Editing a minibinder against an Acinetobacter vivianii DUF6984 domain-containing protein

The target, a DUF6984 domain-containing protein: MKRLLKSGEKDFIFSMLDKINRKDYLSKIFDLVYVNEANDGGMGGLTFFIENNSDFDRSFGEVLVSVEFYDFDKIKVIATLNLDNKNQLYELDIFKVDFSPLSHPLDNSYRIERILD

The starting binder, 63 residues long: EEEEEIFEILGELKERVDDEFFEAILEYFKRMAEERGPKSAYYKLKQNREALIEYWEEIKRRR

Co-folded model of the target and the binder:
């Protein structure tokens, strides 16, 4: 279901962008009106809607940043922010390695442990 | 070439983890391909490969 990006989600994405010195993407995030929640079993993944072009032609382009953190049950989680084929925000992938749902809404209570290559 | 790389990744996972965990990986990434398209699911598998292996090896050691 299409909804607005939550403030905790914005804060976490900002922390990811800060790790790669790409805070300039924040203005592009504020241009985003809506997201869908991914059907990922409650891990917290998002897909981004952008108004300025047809979504028909959007495809995965590249990984912008990938980070590692731990859920409160101590299970490793990988968050990956992806760009589409036109260098606009495409998706935030949240992958918890035991396939269980994220135990807490995504926000800065989760500490990024390191950047992945 | 992307297809060849995915076979290499899946082959590695099949060798490194047990059958039950491998089937869970396949089920998850198959579902992602259905929901998000095969290219997106493909890159998710690439990004998460090392974390899956590390997790399995850790839980195996705790037994």
């Amino acid at each position: 279901m299409k909804r607005l990006l939550k403030s905790g989600e914005k804060d976490f994405i900002f922390s990811m962008l800060d790790k790669i010195n790409r805070k300039d993407y924040l203005s592009k995030i504020f241009d985003l009106v809506y997201v869908n929640e991914a059907n990922d079993g409650g891990m917290g993944g998002l897909t981004f809607f952008i108004e300025n072009n047809s979504d028909f032609d959007r495809s995965f382009g590249e990984v912008l940043v990938s980070v590692e953190f731990y859920d409160f049950d101590k299970i490793k989680v990988i968050a990956t922010l992806n760009l589409d084929n036109k260098n606009q925000l495409y998706e935030l992938d949240i992958f918890k390695v035991d396939f269980s749902p994220l135990s807490h809404p995504l926000d800065n209570s989760y500490r990024i442990e390191r950047i992945l290559d | 070439e992307e297809e060849e790389e995915i076979f290499e990744i899946l082959g590695e996972l099949k060798e490194r983890v047990d059958d039950e965990f491998f089937e869970a990986i396949l089920e998850y990434f198959k579902r992602m391909a259905e929901e998000r398209g095969p290219k997106s699911a493909y890159y998710k598998l690439k990004q998460n490969r090392e974390a899956l292996i590390e997790y399995w090896e850790e839980i195996k050691r705790r037994r």

The starting site combined strands and loops of the target. The binder's second helix lay against target Phe95 and Phe99, while its third helix reached from target Phe60, past the acidic Glu91 and Asp93, to Lys76 and Val97. All structures and outcomes described here are computed predictions, plausible but unverified by measurement. Each candidate was made from the current lead, initially the starting binder, and compared with it.

1. Ile25→Phe with Tyr55→Leu had a predicted consequence for complex formation: a large loss. Binder Ile25 had rested on target Phe99, and Tyr55 on target Val97 and Asp98. The edited binder could not be placed reliably, so there were no new contacts to read. Altering both supports of one loop may have spoiled the fit, but neither edit was tested alone. Both were dropped.

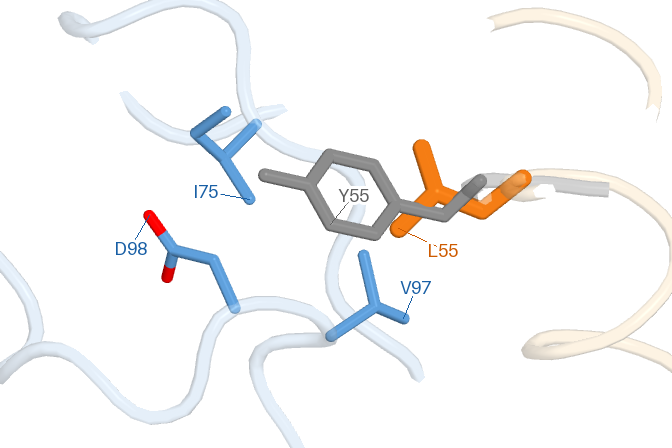
Tyr55→Leu beside target Ile75, Val97 and Asp98, with the old side chain gray, the new one orange and target residues blue. Here and below, any dashes link polar atoms that lie close in one sampled model; the text counts only contacts that most of the models share.

2. The Arg31→Leu and Glu35→Gln variant was predicted to engage the target about as strongly as the current lead did. On the second helix, Arg31 had only grazed target Asn39, Asp40 and Gly41, and leucine still brushed Asn39. Binder Glu35 had hydrogen-bonded to that asparagine, and glutamine bonded to its backbone, suggesting that a neutral polar group could serve here. Neither edit was kept.

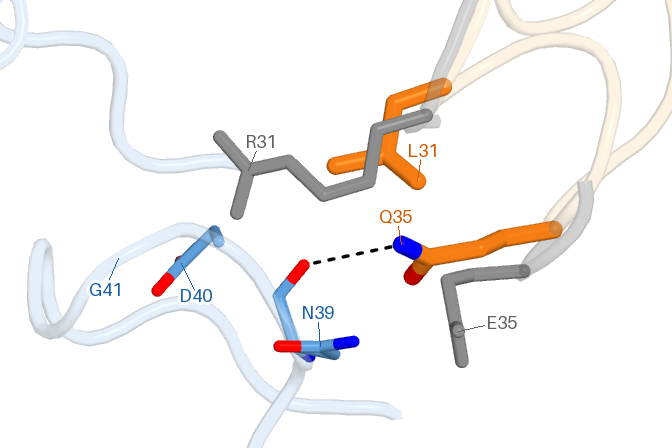
Glu35→Gln and Arg31→Leu near target Asn39, Asp40 and Gly41.

3. Introduced into the second helix, Ala24→Val and Tyr28→Phe were a setback for predicted binding. Position 24 still touched target Phe99, and the ring at 28 still met target Met43, Phe95 and Phe99, so the direct contacts did not explain the decline. Elsewhere, binder Arg36 left target Thr47 and binder Lys44 lost its salt bridge to target Glu91, perhaps reflecting a shifted pose. The current lead stood.

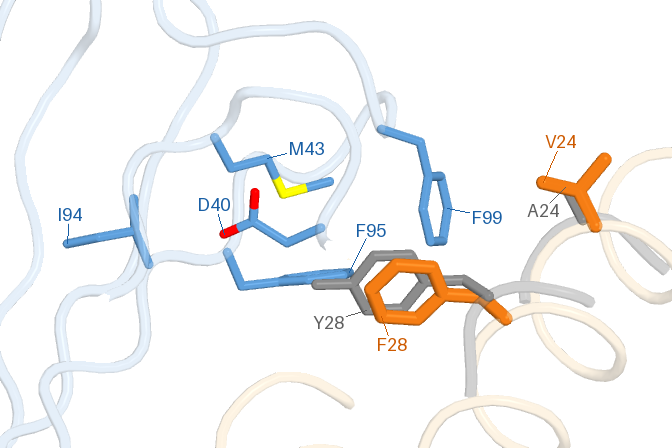
Tyr28→Phe and Ala24→Val with target Met43, Phe95 and Phe99.

4. In the model, Ala24→Met with Gln47→Arg appeared to boost binding. Methionine kept the contact with target Phe99. On the third helix, Gln47 had hardly reached the target, whereas the longer arginine lay against target Ser66, Ile78 and Leu116 and hydrogen-bonded to Ser66 and the Asp117 backbone. That reach was a plausible source of the gain, although the edits were not separated. Both entered the current lead.

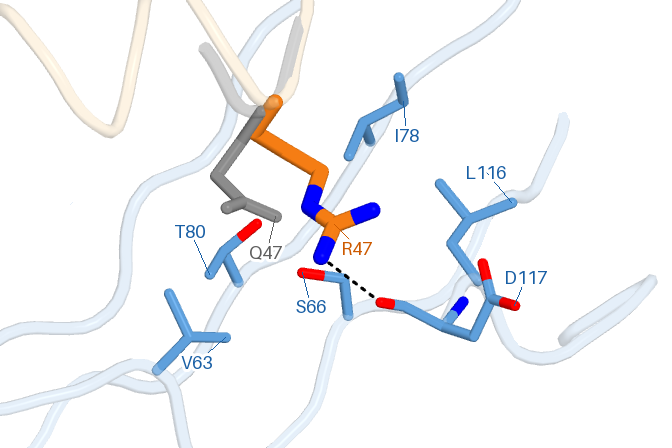
Gln47→Arg among target Ser66, Ile78, Leu116 and Asp117.

5. For Arg36→Gln with Ser40→Tyr, the computed consequence for complex formation was a loss. Neutral glutamine hydrogen-bonded to target Tyr90 but could not replace arginine's salt bridge to target Glu91. Tyrosine kept serine's contacts with target Phe60 and Glu91 and added a hydrogen bond to target Asp93, while binder Lys44 switched its salt bridge from Glu91 to Asp93. The losses around Glu91 may have outweighed the additions, and the candidate was set aside.

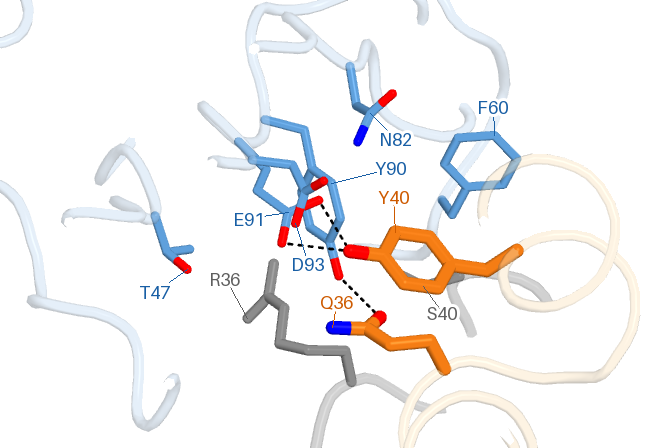
Ser40→Tyr and Arg36→Gln with target Phe60, Tyr90, Glu91 and Asp93.

6. The Lys44→Arg and Leu52→Val variant engaged the target about as strongly as the current lead, by prediction. On the third helix, arginine formed salt bridges to target Glu91 and Asp93, where lysine had bridged only to Glu91. The shorter valine kept target Phe95 but lost Phe99. The effects may have cancelled, or both may have been small. Neither edit was retained.

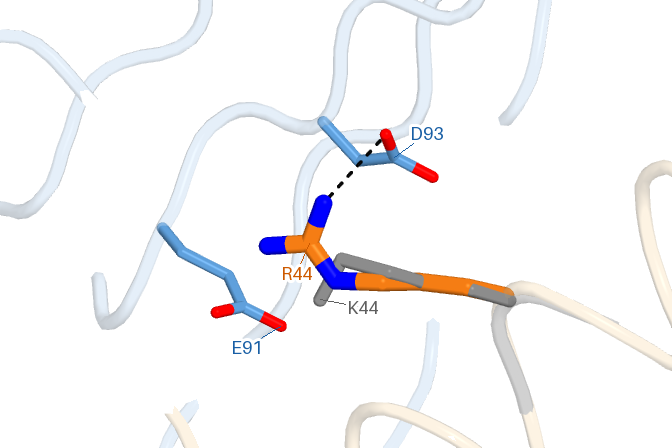
Lys44→Arg beside target Glu91 and Asp93.

7. Introduced together, Tyr28→Ile and Ala51→Trp were a severe setback for modelled binding. Tyrosine had spanned target Asp40, Phe95 and Phe99, but isoleucine reached only Phe99, and binder Phe29 also lost Phe95. Tryptophan pressed on target Lys76 and Ile78, which alanine had merely skimmed. Lost aromatic packing and excess bulk were both plausible causes. The current lead was unchanged.

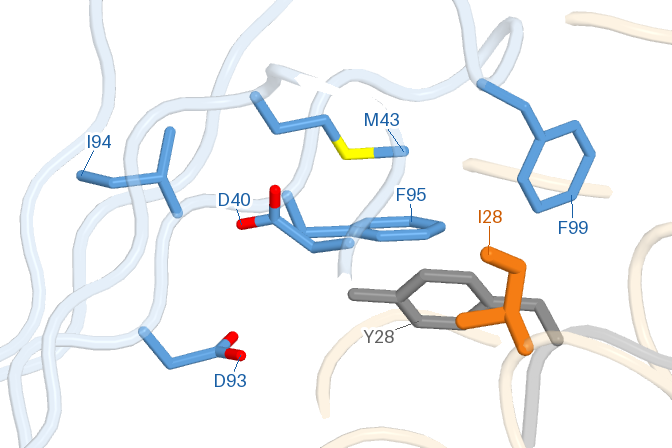
Tyr28→Ile with target Asp40, Met43, Phe95 and Phe99.

8. Phe21→Met with Arg36→Ala appeared to compromise predicted binding greatly. Binder Phe21 had leaned on target Phe99, while Arg36 had touched target Thr47 and Tyr90 and paired with Glu91. Neither replacement held a lasting contact, and binder Arg47 lost its hydrogen bond to target Ser66. The second helix had probably lost support at both ends. The pair was discarded.

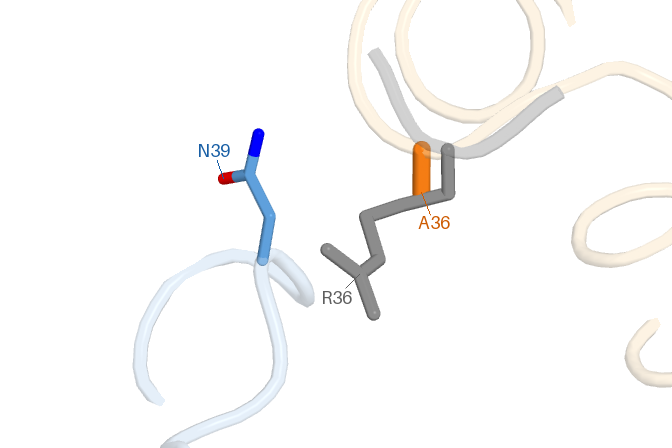
Arg36→Ala near target Asn39, with the old binder laid onto the new pose.

9. Asp19→Glu made essentially no difference to predicted complex formation. This second-helix position had no stable contact with the target before or after, and the edit preserved the negative charge while lengthening the side chain by one carbon. It was not kept.

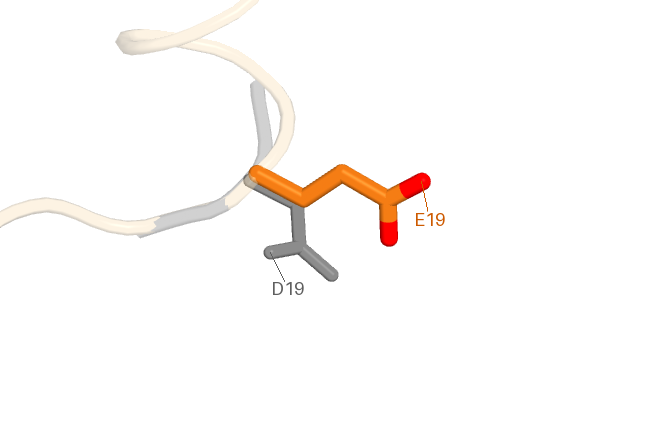
Asp19→Glu, with no target residue close enough to draw.

10. The Ser40→Tyr and Asn48→Ala variant was predicted to engage the target more strongly than the current lead did, and replaced it. On the third helix, tyrosine lay across target Phe60 and Glu91 and hydrogen-bonded to Glu91 and Asp93, its ring and hydroxyl suiting a mixed aromatic and acidic patch. Alanine kept asparagine's contact with target Phe95 without placing a polar amide against that ring. Because the same tyrosine appeared in candidate 5, the difference presumably came from retaining Arg36, introducing Ala48, or both.

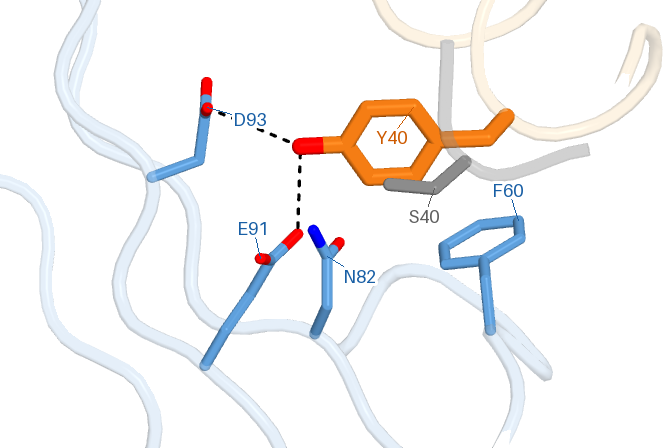
Ser40→Tyr among target Phe60, Asn82, Glu91 and Asp93.

11. Introduced into this binder, Arg36→Tyr and Arg47→His were a neutral change for computed binding. Tyrosine rested on target Tyr90, giving up arginine's hydrogen bond to it and the salt bridge to target Glu91. In the current lead, Arg47 had met target Ile78, Thr80 and Asp93; histidine instead touched Val63 and Leu116 and hydrogen-bonded to Ser66 and the Asp117 backbone. New packing and hydrogen bonds may have made up for the lost charges. Neither edit was adopted.

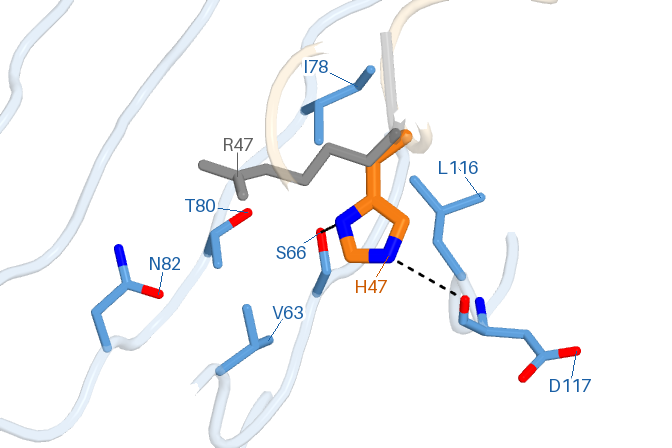
Arg47→His with target Val63, Ser66, Ile78, Thr80, Leu116 and Asp117.

12. In the model, Met24→Glu with Lys44→Ala appeared to be neutral. Glutamate still lay against target Phe99, whereas alanine surrendered lysine's contact with target Phe95 and its salt bridge to Asp93. Binder Tyr40 traded its hydrogen bond to target Asp93 for one to Asn82, which may have compensated. The lysine's salt bridge thus seemed dispensable in this setting. The current lead remained.

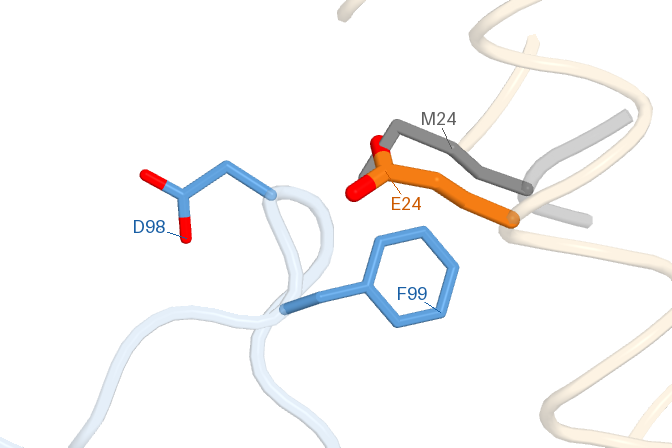
Met24→Glu beside target Asp98 and Phe99.

13. For Tyr43→Glu, the predicted consequence for complex formation was a gain. On the third helix, tyrosine had touched target Phe60, while glutamate touched both Phe60 and Val63. The carbon stem of a charged side chain can pack against nonpolar groups and may have fitted better here, but no new salt bridge appeared and the contacts explained the gain only partly. The edit joined the current lead.

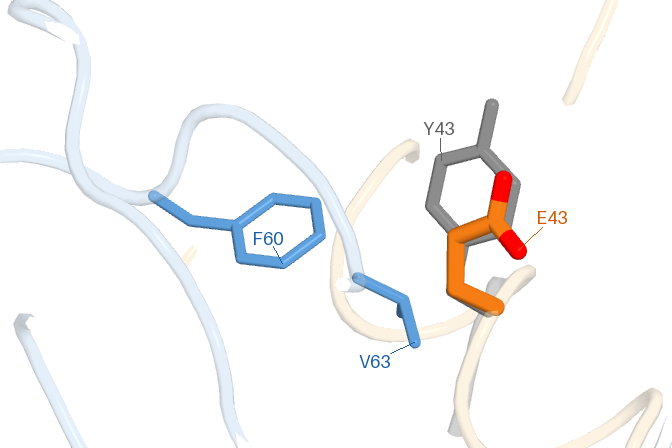
Tyr43→Glu beside target Phe60 and Val63.

14. The Ala51→Gly variant was expected to engage the target about as strongly as the current lead did. Alanine's methyl group had rested on target Lys76, and glycine only brushed Lys76 and Val97. That small contact apparently contributed little, and alanine stayed.

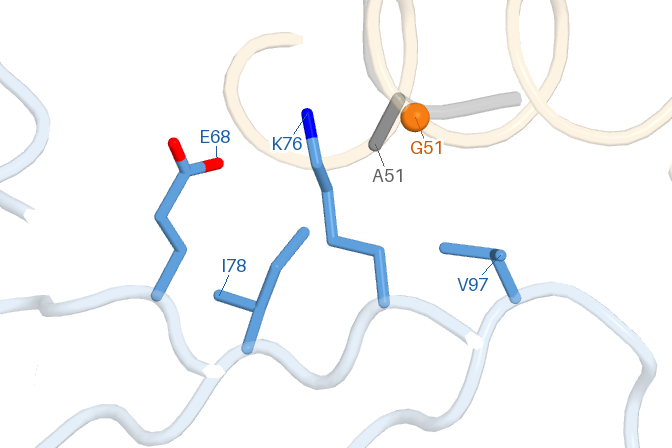
Ala51→Gly near target Glu68, Lys76, Ile78 and Val97.

15. Introduced into the first helix, Phe7→Leu was a neutral change for predicted binding. One hydrophobic side chain replaced another, and neither made persistent contact with the target, which probably explained the indifference. The edit was not carried forward.

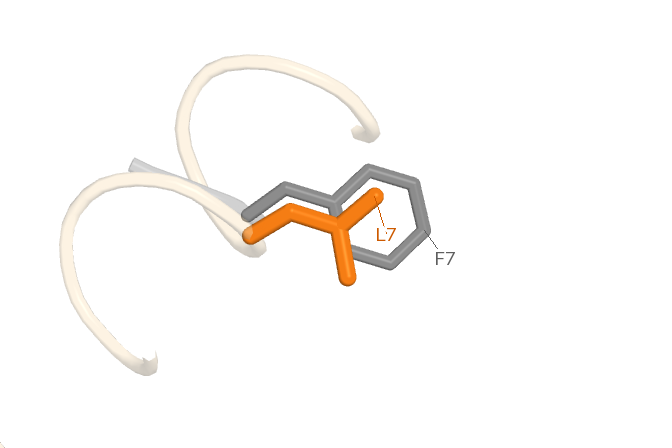
Phe7→Leu, with no target residue near enough to show.

16. Trp56→Phe appeared to leave modelled binding about the same. Neither aromatic side chain settled against the target from this third-helix position, so shrinking the ring system removed no steady interaction. The current lead kept its tryptophan.

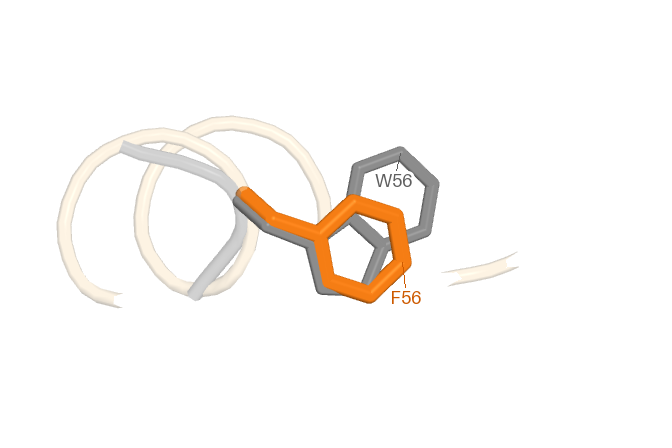
Trp56→Phe, with no target residue within drawing range.

17. Glu20→Ala with Ala51→Gly made no appreciable difference to computed complex formation. Position 20, on the second helix, held no lasting target contact either way, and glycine again loosened the contact with target Lys76. Binder Glu50 came near the like-charged target Glu68 without an evident net cost. Neither edit was kept.

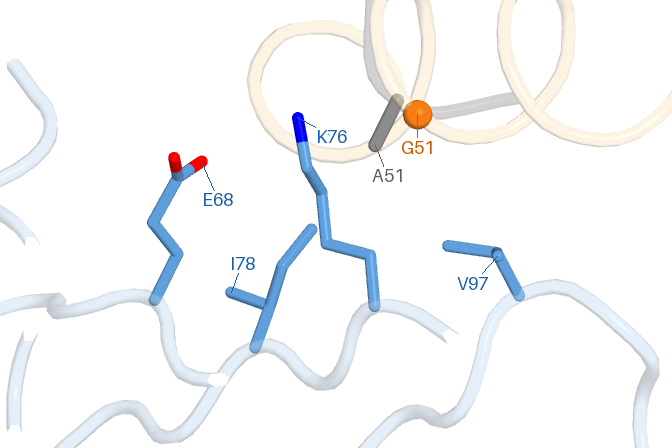
Ala51→Gly with target Glu68, Lys76, Ile78 and Val97.

18. The Ala51→Trp variant was predicted to engage the target far less strongly than the current lead did. Tryptophan exchanged alanine's contact with target Lys76 for contacts with Ile78, Phe95 and Leu116. These looked chemically suitable, but the large ring may have kept the third helix from seating well. Such crowding would also fit candidate 7 and the tolerance of glycine. The edit was rejected.

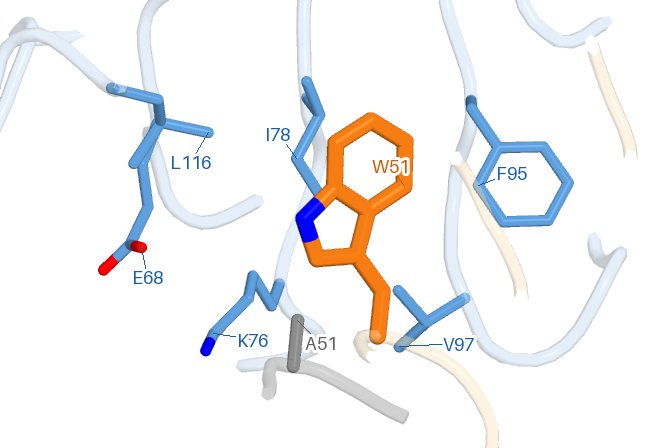
Ala51→Trp among target Lys76, Ile78, Phe95 and Leu116.

The best design overall was candidate 13, carrying Ala24→Met, Ser40→Tyr, Tyr43→Glu, Gln47→Arg and Asn48→Ala. Its predicted binding was far better than that of the starting binder, and its interface was modelled with confidence.

The final sequence: EEEEEIFEILGELKERVDDEFFEMILEYFKRMAEERGPKYAYEKLKRAREALIEYWEEIKRRR

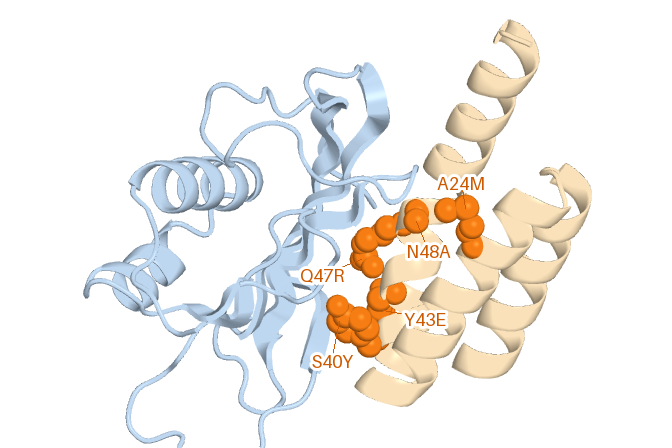
The whole final complex, with the target pale blue, the binder pale orange and the side chains that differ from the start as orange spheres.

The predictions favored a hydrophobic face over target Phe95, Val97 and Phe99, supplied by binder Phe21, Met24, Ile25, Tyr28, Phe29, Ala48, Leu52 and Tyr55. Candidates that replaced Phe21, Ile25, Tyr28 or Tyr55 all fared worse, although each carried a second edit, so keeping those side chains was the cautious choice. Position 24 appeared more tolerant.

Around target Phe60, Tyr90, Glu91 and Asp93, the favored binder combined packing with polar bonds. It had tyrosine at 40, introduced alongside alanine at 48, and a large side chain at 36, where arginine was retained and tyrosine was tolerated in a paired edit. Glutamate at 43, against target Phe60 and Val63, gave the only gain traceable to a single edit. Position 47 seemed to suit arginine or histidine, able both to pack and to make polar bonds. Arginine's partners varied between models, and in the final one it formed a salt bridge to target Asp117, while binder Glu50 and Glu54 paired with target Arg114 and Lys76, respectively.

The predictions argued most clearly against tryptophan at binder position 51, where a small residue served well, and more tentatively against cutting Arg36 back to glutamine or alanine.